# Designing a minibinder for archaeal ribosomal protein L30e

A phenylalanine in a surface loop, directly after a proline, was the most distinctive residue of this site on archaeal 50S ribosomal protein L30e. Nearby helices added a mix of nonpolar and charged side chains.

Target sequence: MVDISRALRTAAKTGSVQFGYKETSDAVSDEEAEAVILARNMPDKHREGVLEAADEHRVPIVEFPGTNVELGPALGEPFSVSAAAILDPGESDILEAAKRSA

Starting binder, 92 residues: SLEEWKALKDAILAGDPDVPFIFSELMSLGNKYAKMFYLLLSSKLREYYKSLGVPDIQELTEEQRKEGRKVFRELAKKMVDEFEREVVLPNQ

Computed backbone of the complex, before any changes:
């Protein structure tokens, strides 16, 4: 099925991604996010805030199997990224991956 | 493998905008040199922002992120030959 890392790369190259936990939460609350990607080691208190916003606005969550150090480069960012919002999936199948990880 | 490392090095020296994706791929394949070099560059980038008064890399503005991408590319280009000489080649 879909490799999460490849889907993220395609979304970053052909779509639009917002980085950062505050920016992700804002994108969810502003109804701009179509999915949220979370690193495995996201701090619990920040994670809870994003999860609450995503639940309220019915935005699916994708659990990235790596840490923030790995998620950043998977999205084409040299920075560590704890959370990211998919604003436009582009040509990626990241939204299908999100629905299957329910 | 040494072939994977050299492909990364060539991409870095060419200024390939896909270098972060190449790092991601090599780290997922277990390339220890790519991971070690990435962590070194990440540390240097955090020091850069700390010196500018931005202690939390998670709170960068978009303008700061654009500048950080340039700094990362410059650091990678500047450091890759020494890292290869001092770390990669001696451990062949």
């Amino acid at each position: 099925m879909v490799d999460i890392s490849r889907a993220l790369r395609t979304a970053a190259k052909t779509g639009s991604v917002q980085f950062g936990y505050k920016e992700t939460s804002d994108a969810v609350s502003d109804e701009e996010a179509e999915a949220v990607i979370l690193a495995r080691n996201m701090p619990d208190k920040h994670r809870e805030g994003v999860l609450e916003a995503a639940d309220e606005h019915r935005v699916p969550i994708v659990e990235f199997p790596g840490t923030n150090v790995e998620l950043g480069p998977a999205l084409g960012e040299p920075f560590s990224v704890s959370a990211a919002a998919i604003l436009d999936p582009g040509e990626s199948d990241i939204l299908e991956a999100a629905k299957r990880s329910a | 493998s040494l072939e994977e490392w050299k492909a990364l090095k060539d991409a870095i020296l060419a200024g390939d905008p896909d270098v972060p994706f190449i790092f991601s791929e090599l780290m997922s394949l277990g390339n220890k040199y790519a991971k070690m070099f990435y962590l070194l560059l990440s540390s240097k980038l955090r020091e850069y922002y700390k010196s500018l008064g931005v202690p939390d890399i998670q709170e960068l503005t978009e303008e700061q992120r654009k500048e950080g991408r340039k700094v990362f590319r410059e650091l990678a280009k500047k450091m890759v030959d020494e890292f290869e000489r001092e770390v990669v080649l001696p451990n062949q």

All structures and outcomes here came from computation, and none was measured in an experiment.

In the starting model, the binder's second helix laid Phe21 across target Arg9, Ala12, Lys13 and the Ala74 to Gly76 stretch. Its third helix placed Tyr38 against target Val69, Pro73 and Pro78. Its fourth helix and the preceding loop gathered around target Pro78 and Phe79. Each variant carried a pair of swaps and was compared with the incumbent, the best design up to that point.

## E25Y+S28D

Predicted binding by the E25Y+S28D variant surpassed that of the starting design. Neither position, both on the binder's second helix, had held a steady target contact, and Tyr25 still had none. Asp28, however, formed a hydrogen bond with target Ser5, plausibly because its carboxylate reached farther than serine's hydroxyl. Both swaps were carried forward, their separate contributions unknown.

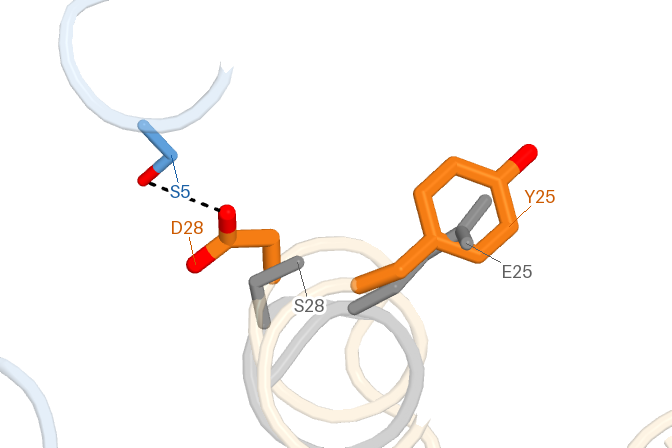
S28D and E25Y are shown with target Ser5, with old side chains in gray, new ones in orange and target residues in blue. Throughout, dashed lines are the polar contacts of just the one model drawn; the text goes by what most predictions agree on, which may be fewer bonds.

## Y38Q+R69K

With Y38Q+R69K, the binder was expected to bind much worse. Gln38 kept the tyrosine's hydrogen bond to the target's Pro78 backbone and its contact with Pro73, but lost Val69. On the fourth helix, Lys69 preserved the arginine's salt bridge to target Glu77 but lost Phe79. Since the polar links survived, reduced nonpolar contact was a likely cost.

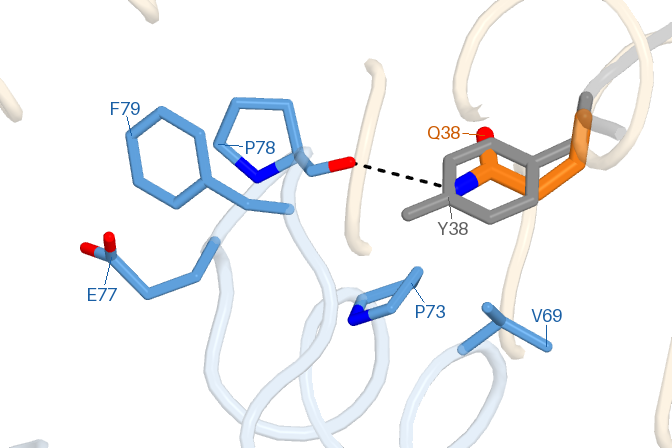
Y38Q is shown with target Val69, Pro73 and Glu77 to Phe79.

## R69K+F72M

In the R69K+F72M variant, the modelled association was far weaker than in the incumbent. Lys69 again paired with target Glu77 and missed Phe79. Met72, on the same helix, touched target Pro78 as Phe72 had. Aromatic rings stack well against proline, so a flexible methionine may have made a poorer version of the same contact.

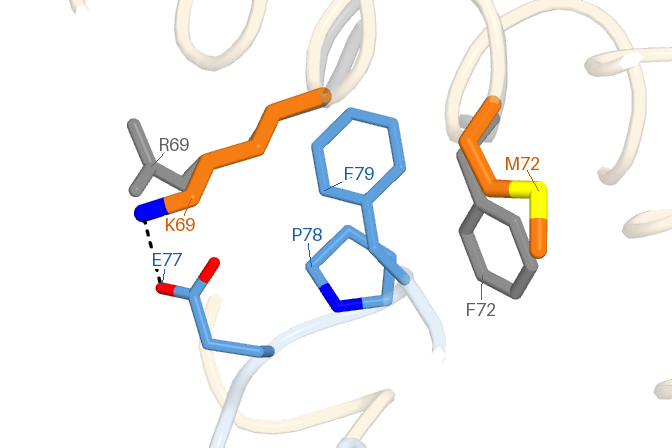
R69K and F72M are shown with target Glu77, Pro78 and Phe79.

## K35V+L45W

Following K35V+L45W, the binder was predicted to bind more weakly. Both swaps lay on the third helix. Valine gave up the salt bridge from Lys35 to target Glu70. Trp45 met target Phe79 as leucine had, but binder Leu60 lost touch with that ring, suggesting that the bulky indole crowded out a neighbor.

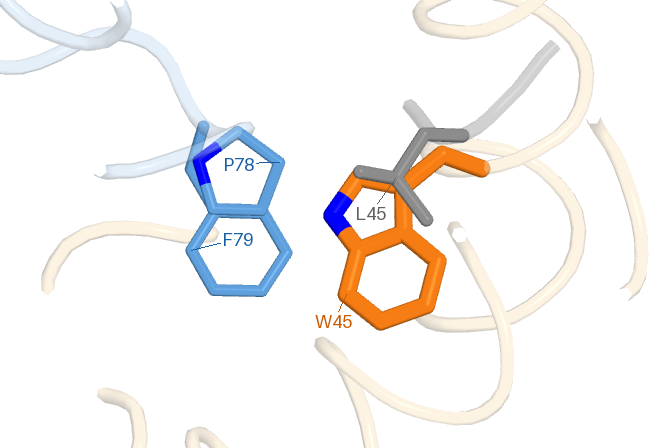
L45W is shown with target Pro78 and Phe79.

## F21V+I57M

Once edited by F21V+I57M, the binder was computed to hold the target less strongly. Of the broad patch that Phe21 had covered, the short, branched valine reached only target Arg9. In the binder's loop, Ile57 had merely grazed target Ser80, whereas Met57 reached Phe79. That gain apparently could not make up for the missing ring.

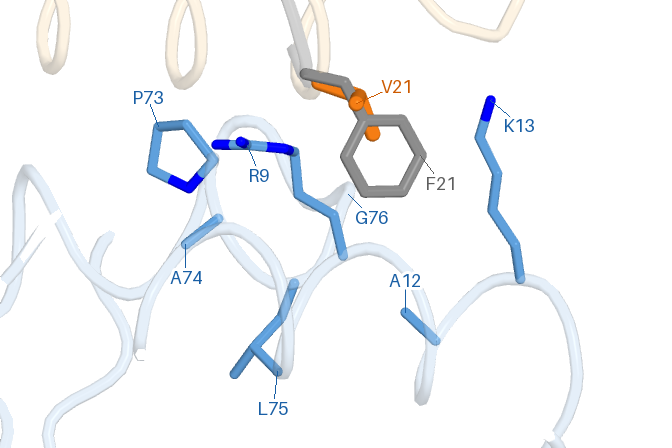
F21V is shown with target Arg9, Ala12, Lys13 and Pro73 to Gly76.

## R46L+F72M

Predicted affinity for the R46L+F72M variant went down. Binder position 46, on the third helix, had no lasting target contact as either arginine or leucine, and Met72 still met target Pro78. The contacts did not explain the decline. A poorer fit to the proline was possible, as was an indirect effect of removing Arg46.

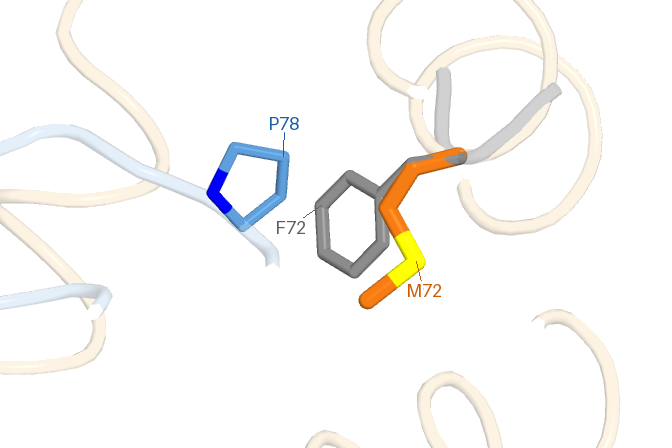
F72M is shown with target Pro78.

## E59Q+R69S

Computed binding by the E59Q+R69S variant trailed that of the incumbent. In the binder's loop, Glu59 had formed a salt bridge with target Lys22, which neutral Gln59 only brushed. Ser69 stayed against target Pro78 but lost Glu77 and Phe79. Each swap removed a charge pair, so either could have been responsible.

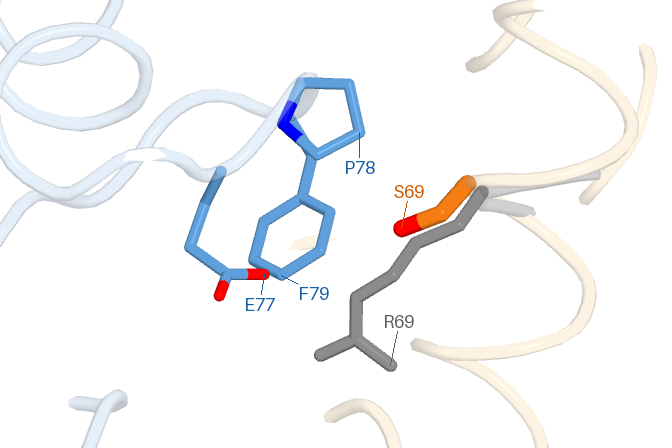
R69S is shown with target Glu77, Pro78 and Phe79.

## F21M+R69Q

With F21M+R69Q, the binder was predicted to bind far worse. Met21 retained target Arg9, Lys13 and Gly76 but lost Ala12, Ala74 and Leu75. Gln69 lay against target Pro78 and Phe79, yet had no charge to offer Glu77. These losses seemingly outweighed a new salt bridge from binder Asp28 to target Arg9 and a new hydrogen bond from binder Tyr38 to the target's Val69 backbone.

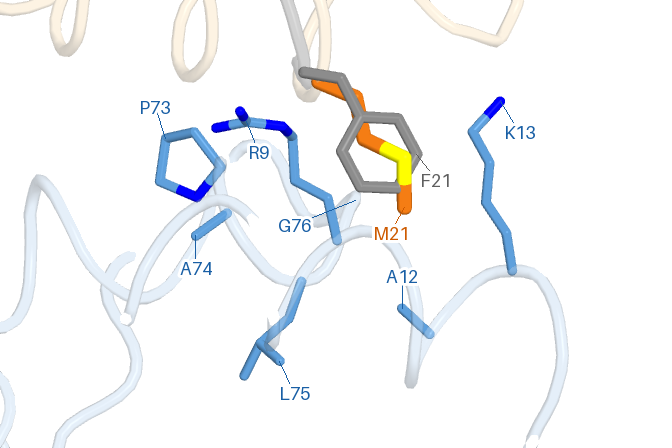
F21M is shown with target Arg9, Ala12, Lys13 and Pro73 to Gly76.

## L60I+R69K

In the L60I+R69K variant, the computed grip on the target was weaker than the incumbent's. Ile60, in the binder's loop, kept leucine's contact with target Phe79, and this time Lys69 kept all of arginine's partners. The contacts therefore gave no explanation. Shape may have mattered, since isoleucine branches closer to the backbone and lysine lacks arginine's flat guanidinium group.

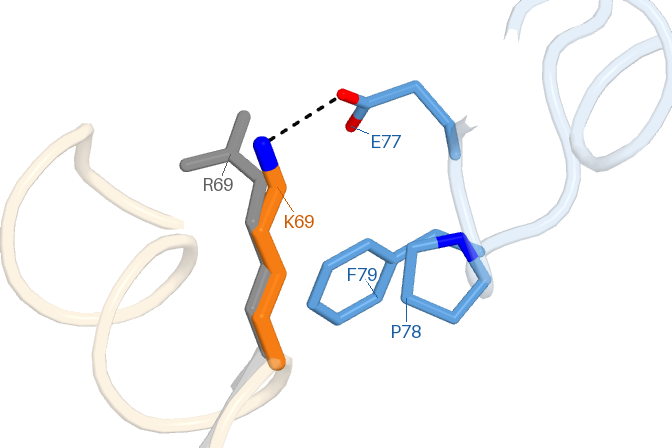
R69K is shown with target Glu77, Pro78 and Phe79.

## P20G+Y38E

Following P20G+Y38E, predicted binding was much weaker, and the complex could not be modelled reliably. Binder Pro20 had rested against target Gly76 and Glu77, and Tyr38 against Val69 and Pro73. Glycine removed a rigid ring, while glutamate brought charge to a nonpolar patch. Either might have disrupted docking, but the new contacts were unknown.

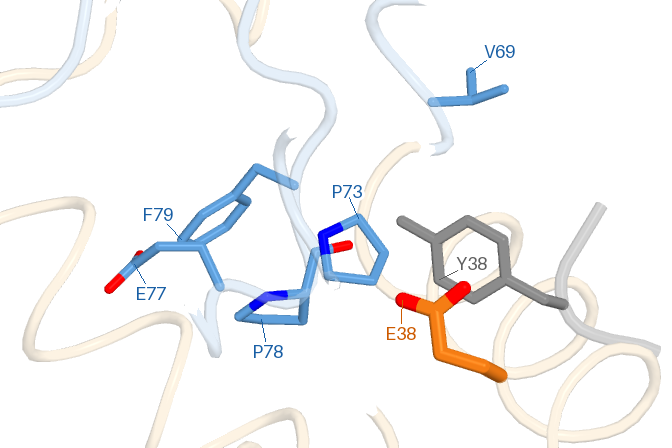
Y38E is shown with target Val69, Pro73 and Glu77 to Phe79.

## F21T+D28Y

Edited by F21T+D28Y, the binder was expected to bind much less strongly. No trustworthy arrangement of the two proteins emerged, so any explanation was tentative. Small, polar threonine seemed ill suited to replace Phe21's broad contact, and tyrosine put a bulky ring where Asp28 had hydrogen bonded to target Ser5.

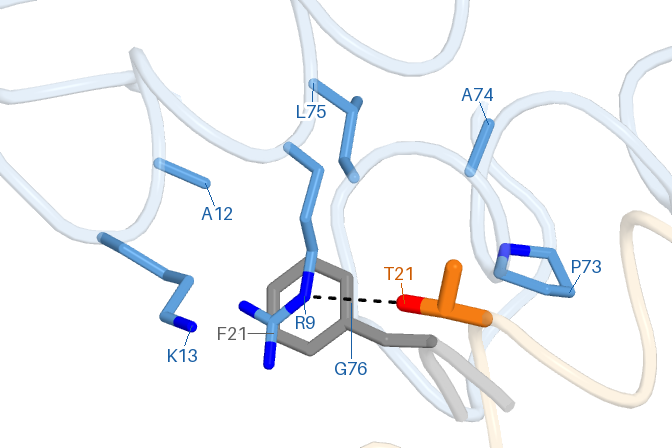
F21T is shown with target Arg9, Ala12, Lys13 and Pro73 to Gly76.

## F21L+R65H

Predicted affinity for the F21L+R65H variant fell. Like methionine, Leu21 lost target Ala12, Ala74 and Leu75, suggesting that hydrophobicity alone could not replace the ring. His65, on the fourth helix, kept the arginine's contact with target Phe79 and added Phe19. Elsewhere, binder Ser24 and Tyr25 gained target Arg9, but Asp28 lost target Ser5 and Arg69 lost Phe79.

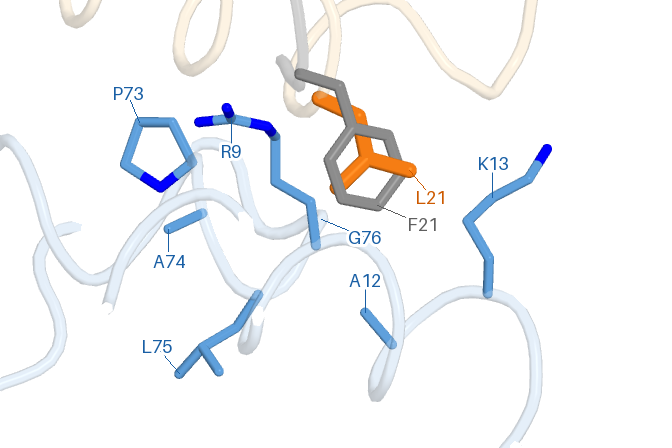
F21L is shown with target Arg9, Ala12, Lys13 and Pro73 to Gly76.

## Y25E+I57D

Modelled binding by the Y25E+I57D variant exceeded that of the incumbent. The restored Glu25 lightly touched target Arg9, where tyrosine had made no stable contact. Asp57 skimmed target His46, where isoleucine had skimmed Ser80.

The clearer changes lay elsewhere. Target Arg9 gained a hydrogen bond from binder Ser24 and a salt bridge from Asp28, although binder Asp18 lost its bridge to target Lys13. Added negative charge may have suited the basic residues nearby. This variant became the incumbent, keeping S28D and I57D and showing that Tyr25 was dispensable.

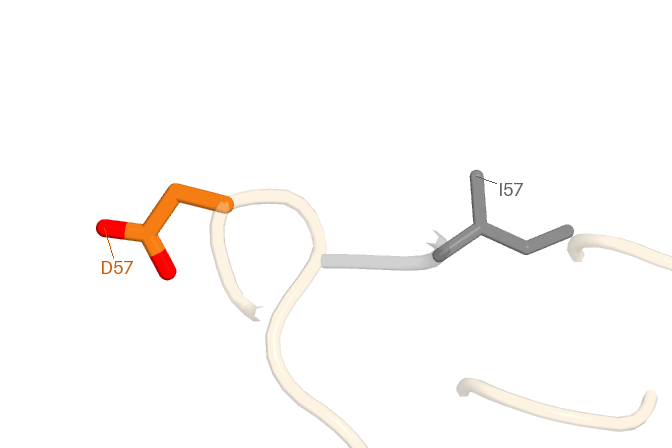
I57D is shown with the old binder laid onto the new pose and no target residue close enough to draw.

## S42M+R65S

With S42M+R65S, the binder was computed to bind much worse. On the third helix, Ser42 had only brushed target Val69 and Ser80, while Met42 pressed against Pro78 and Phe79. Ser65 still touched Phe79 but lost the salt bridge that Arg65 made with target Glu23 in the incumbent. The missing charge pair, or crowding by methionine, could have caused the drop.

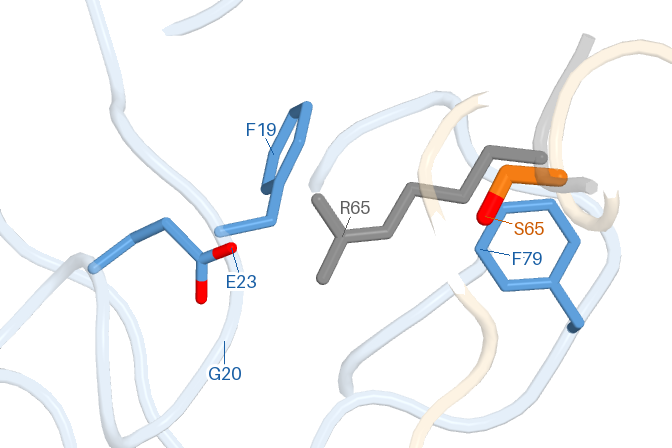
R65S is shown with target Phe19, Gly20, Glu23 and Phe79.

## P20V+R46K

In the P20V+R46K variant, the predicted interaction was weaker than in the incumbent. Val20 kept proline's contacts with target Gly76, Glu77 and Pro78 and added Pro73, while position 46 again had no steady partner. Binder Tyr38 lost a hydrogen bond to the target's Val69 backbone. The cause was unclear, though proline's rigidity may have helped position the second helix.

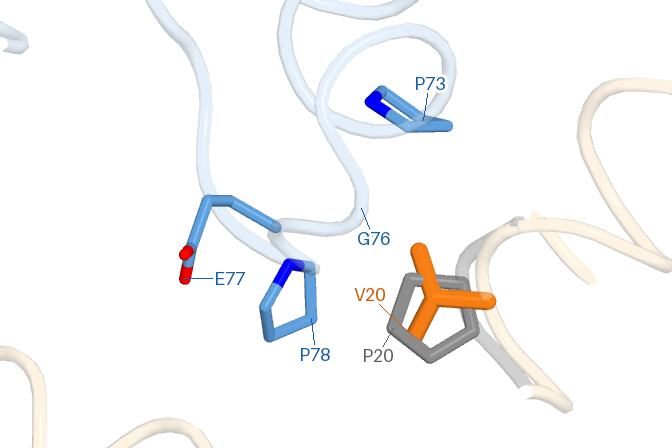
P20V is shown with target Pro73, Gly76, Glu77 and Pro78.

## D28E+L39I

Following D28E+L39I, the binder was expected to bind far more weakly. The longer Glu28 hydrogen bonded to target Ser5, but lost the salt bridge to Arg9 and lay near the like charge of Asp3. Binder Ser24 also lost its hydrogen bond to Arg9. On the third helix, Ile39 gave up leucine's faint contact with target Val69. The pattern suggested that the reach of the acid mattered as well as its charge.

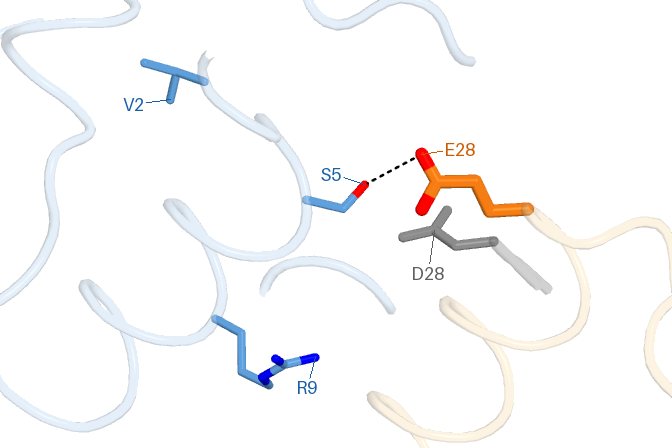
D28E is shown with target Val2, Ser5 and Arg9.

## L2N+Y38F

Edited by L2N+Y38F, the binder was predicted to bind more strongly. Position 2, on the first helix, made no steady target contact before or after. Phe38 kept the ring against target Val69 and Pro73 but, lacking a hydroxyl, gave up hydrogen bonds to the Val69 and Pro78 backbones. Binder Pro20 gained target Pro73 and Leu45 gained Pro78, while Met27 lost Pro73 and Asp28 came close to target Asp3.

Read alongside the glutamine and glutamate variants, this suggested that the ring mattered more than the hydrogen bonds, although an effect of Asn2 could not be excluded. Both swaps were carried forward.

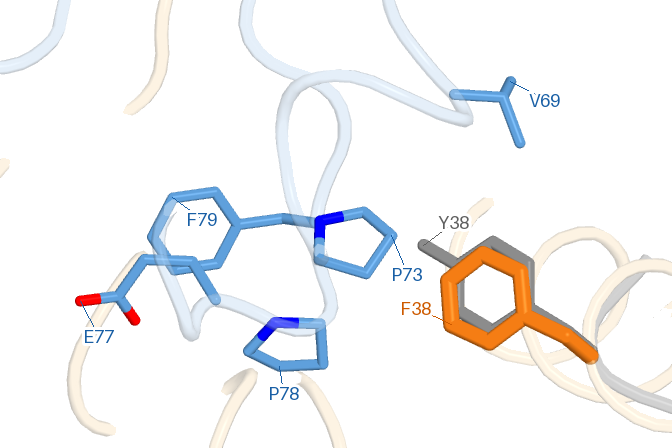
Y38F is shown with target Val69, Pro73 and Glu77 to Phe79.

## D28N+F72M

Predicted affinity for the D28N+F72M variant dropped sharply. Neutral Asn28 kept the hydrogen bond to target Ser5 and relieved the like-charge pairing with Asp3, but lost the salt bridge to Arg9. Binder Ser24 lost its hydrogen bond to Arg9 too. Met72 still touched target Pro78, but because F72M had appeared in other weaker variants, the lost charge could not take all the blame.

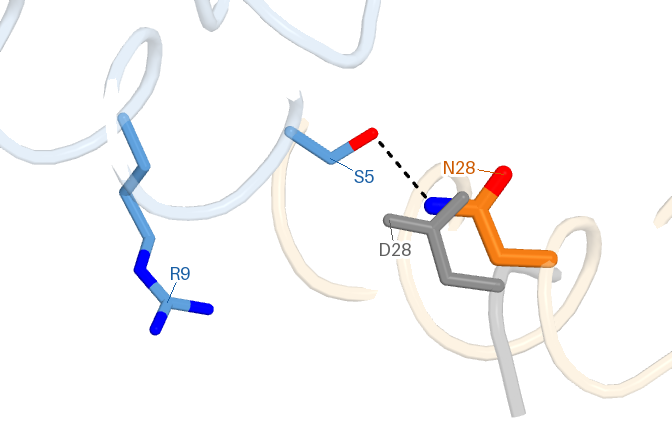
D28N is shown with target Ser5 and Arg9.

## What this target wants from a binder

The best design overall carried L2N+S28D+Y38F+I57D. It was predicted to bind far better than the starting design, with a confidently modelled interface.

Final sequence: SNEEWKALKDAILAGDPDVPFIFSELMDLGNKYAKMFFLLLSSKLREYYKSLGVPDDQELTEEQRKEGRKVFRELAKKMVDEFEREVVLPNQ

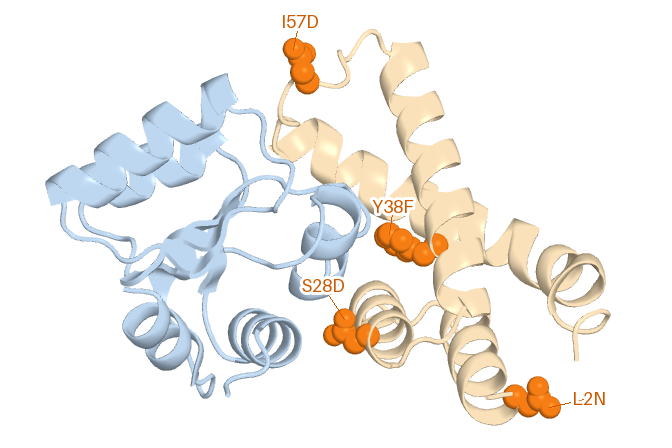
The final complex is shown with the target in pale blue, the binder in pale orange and side chains that differ from the start as orange spheres.

Because swaps came in pairs, preferences at single positions remained inferences. The predictions favored aromatic rings at three binder positions: Phe21 across target Arg9, Ala12, Lys13, Leu75 and Gly76, Phe38 against Val69 and Pro73, and Phe72 against Pro78. They also favored keeping binder Pro20 beside the target's loop, and leucines at 45 and 60 around target Phe79.

Around these contacts, the predictions favored matched charges. Binder Arg69 and Arg65 paired with target Glu77 and Glu23, respectively, while both leaned on Phe79. A short acid at binder position 28 served target Ser5 and Arg9, supported by Ser24. Binder Asp57 formed a salt bridge with target Lys45 in the final model.

The predictions argued against nonaromatic replacements at binder positions 21, 38 and 72, extra bulk at 45, a longer or neutral side chain in place of Asp28, and replacing either interface arginine, even with lysine at 69.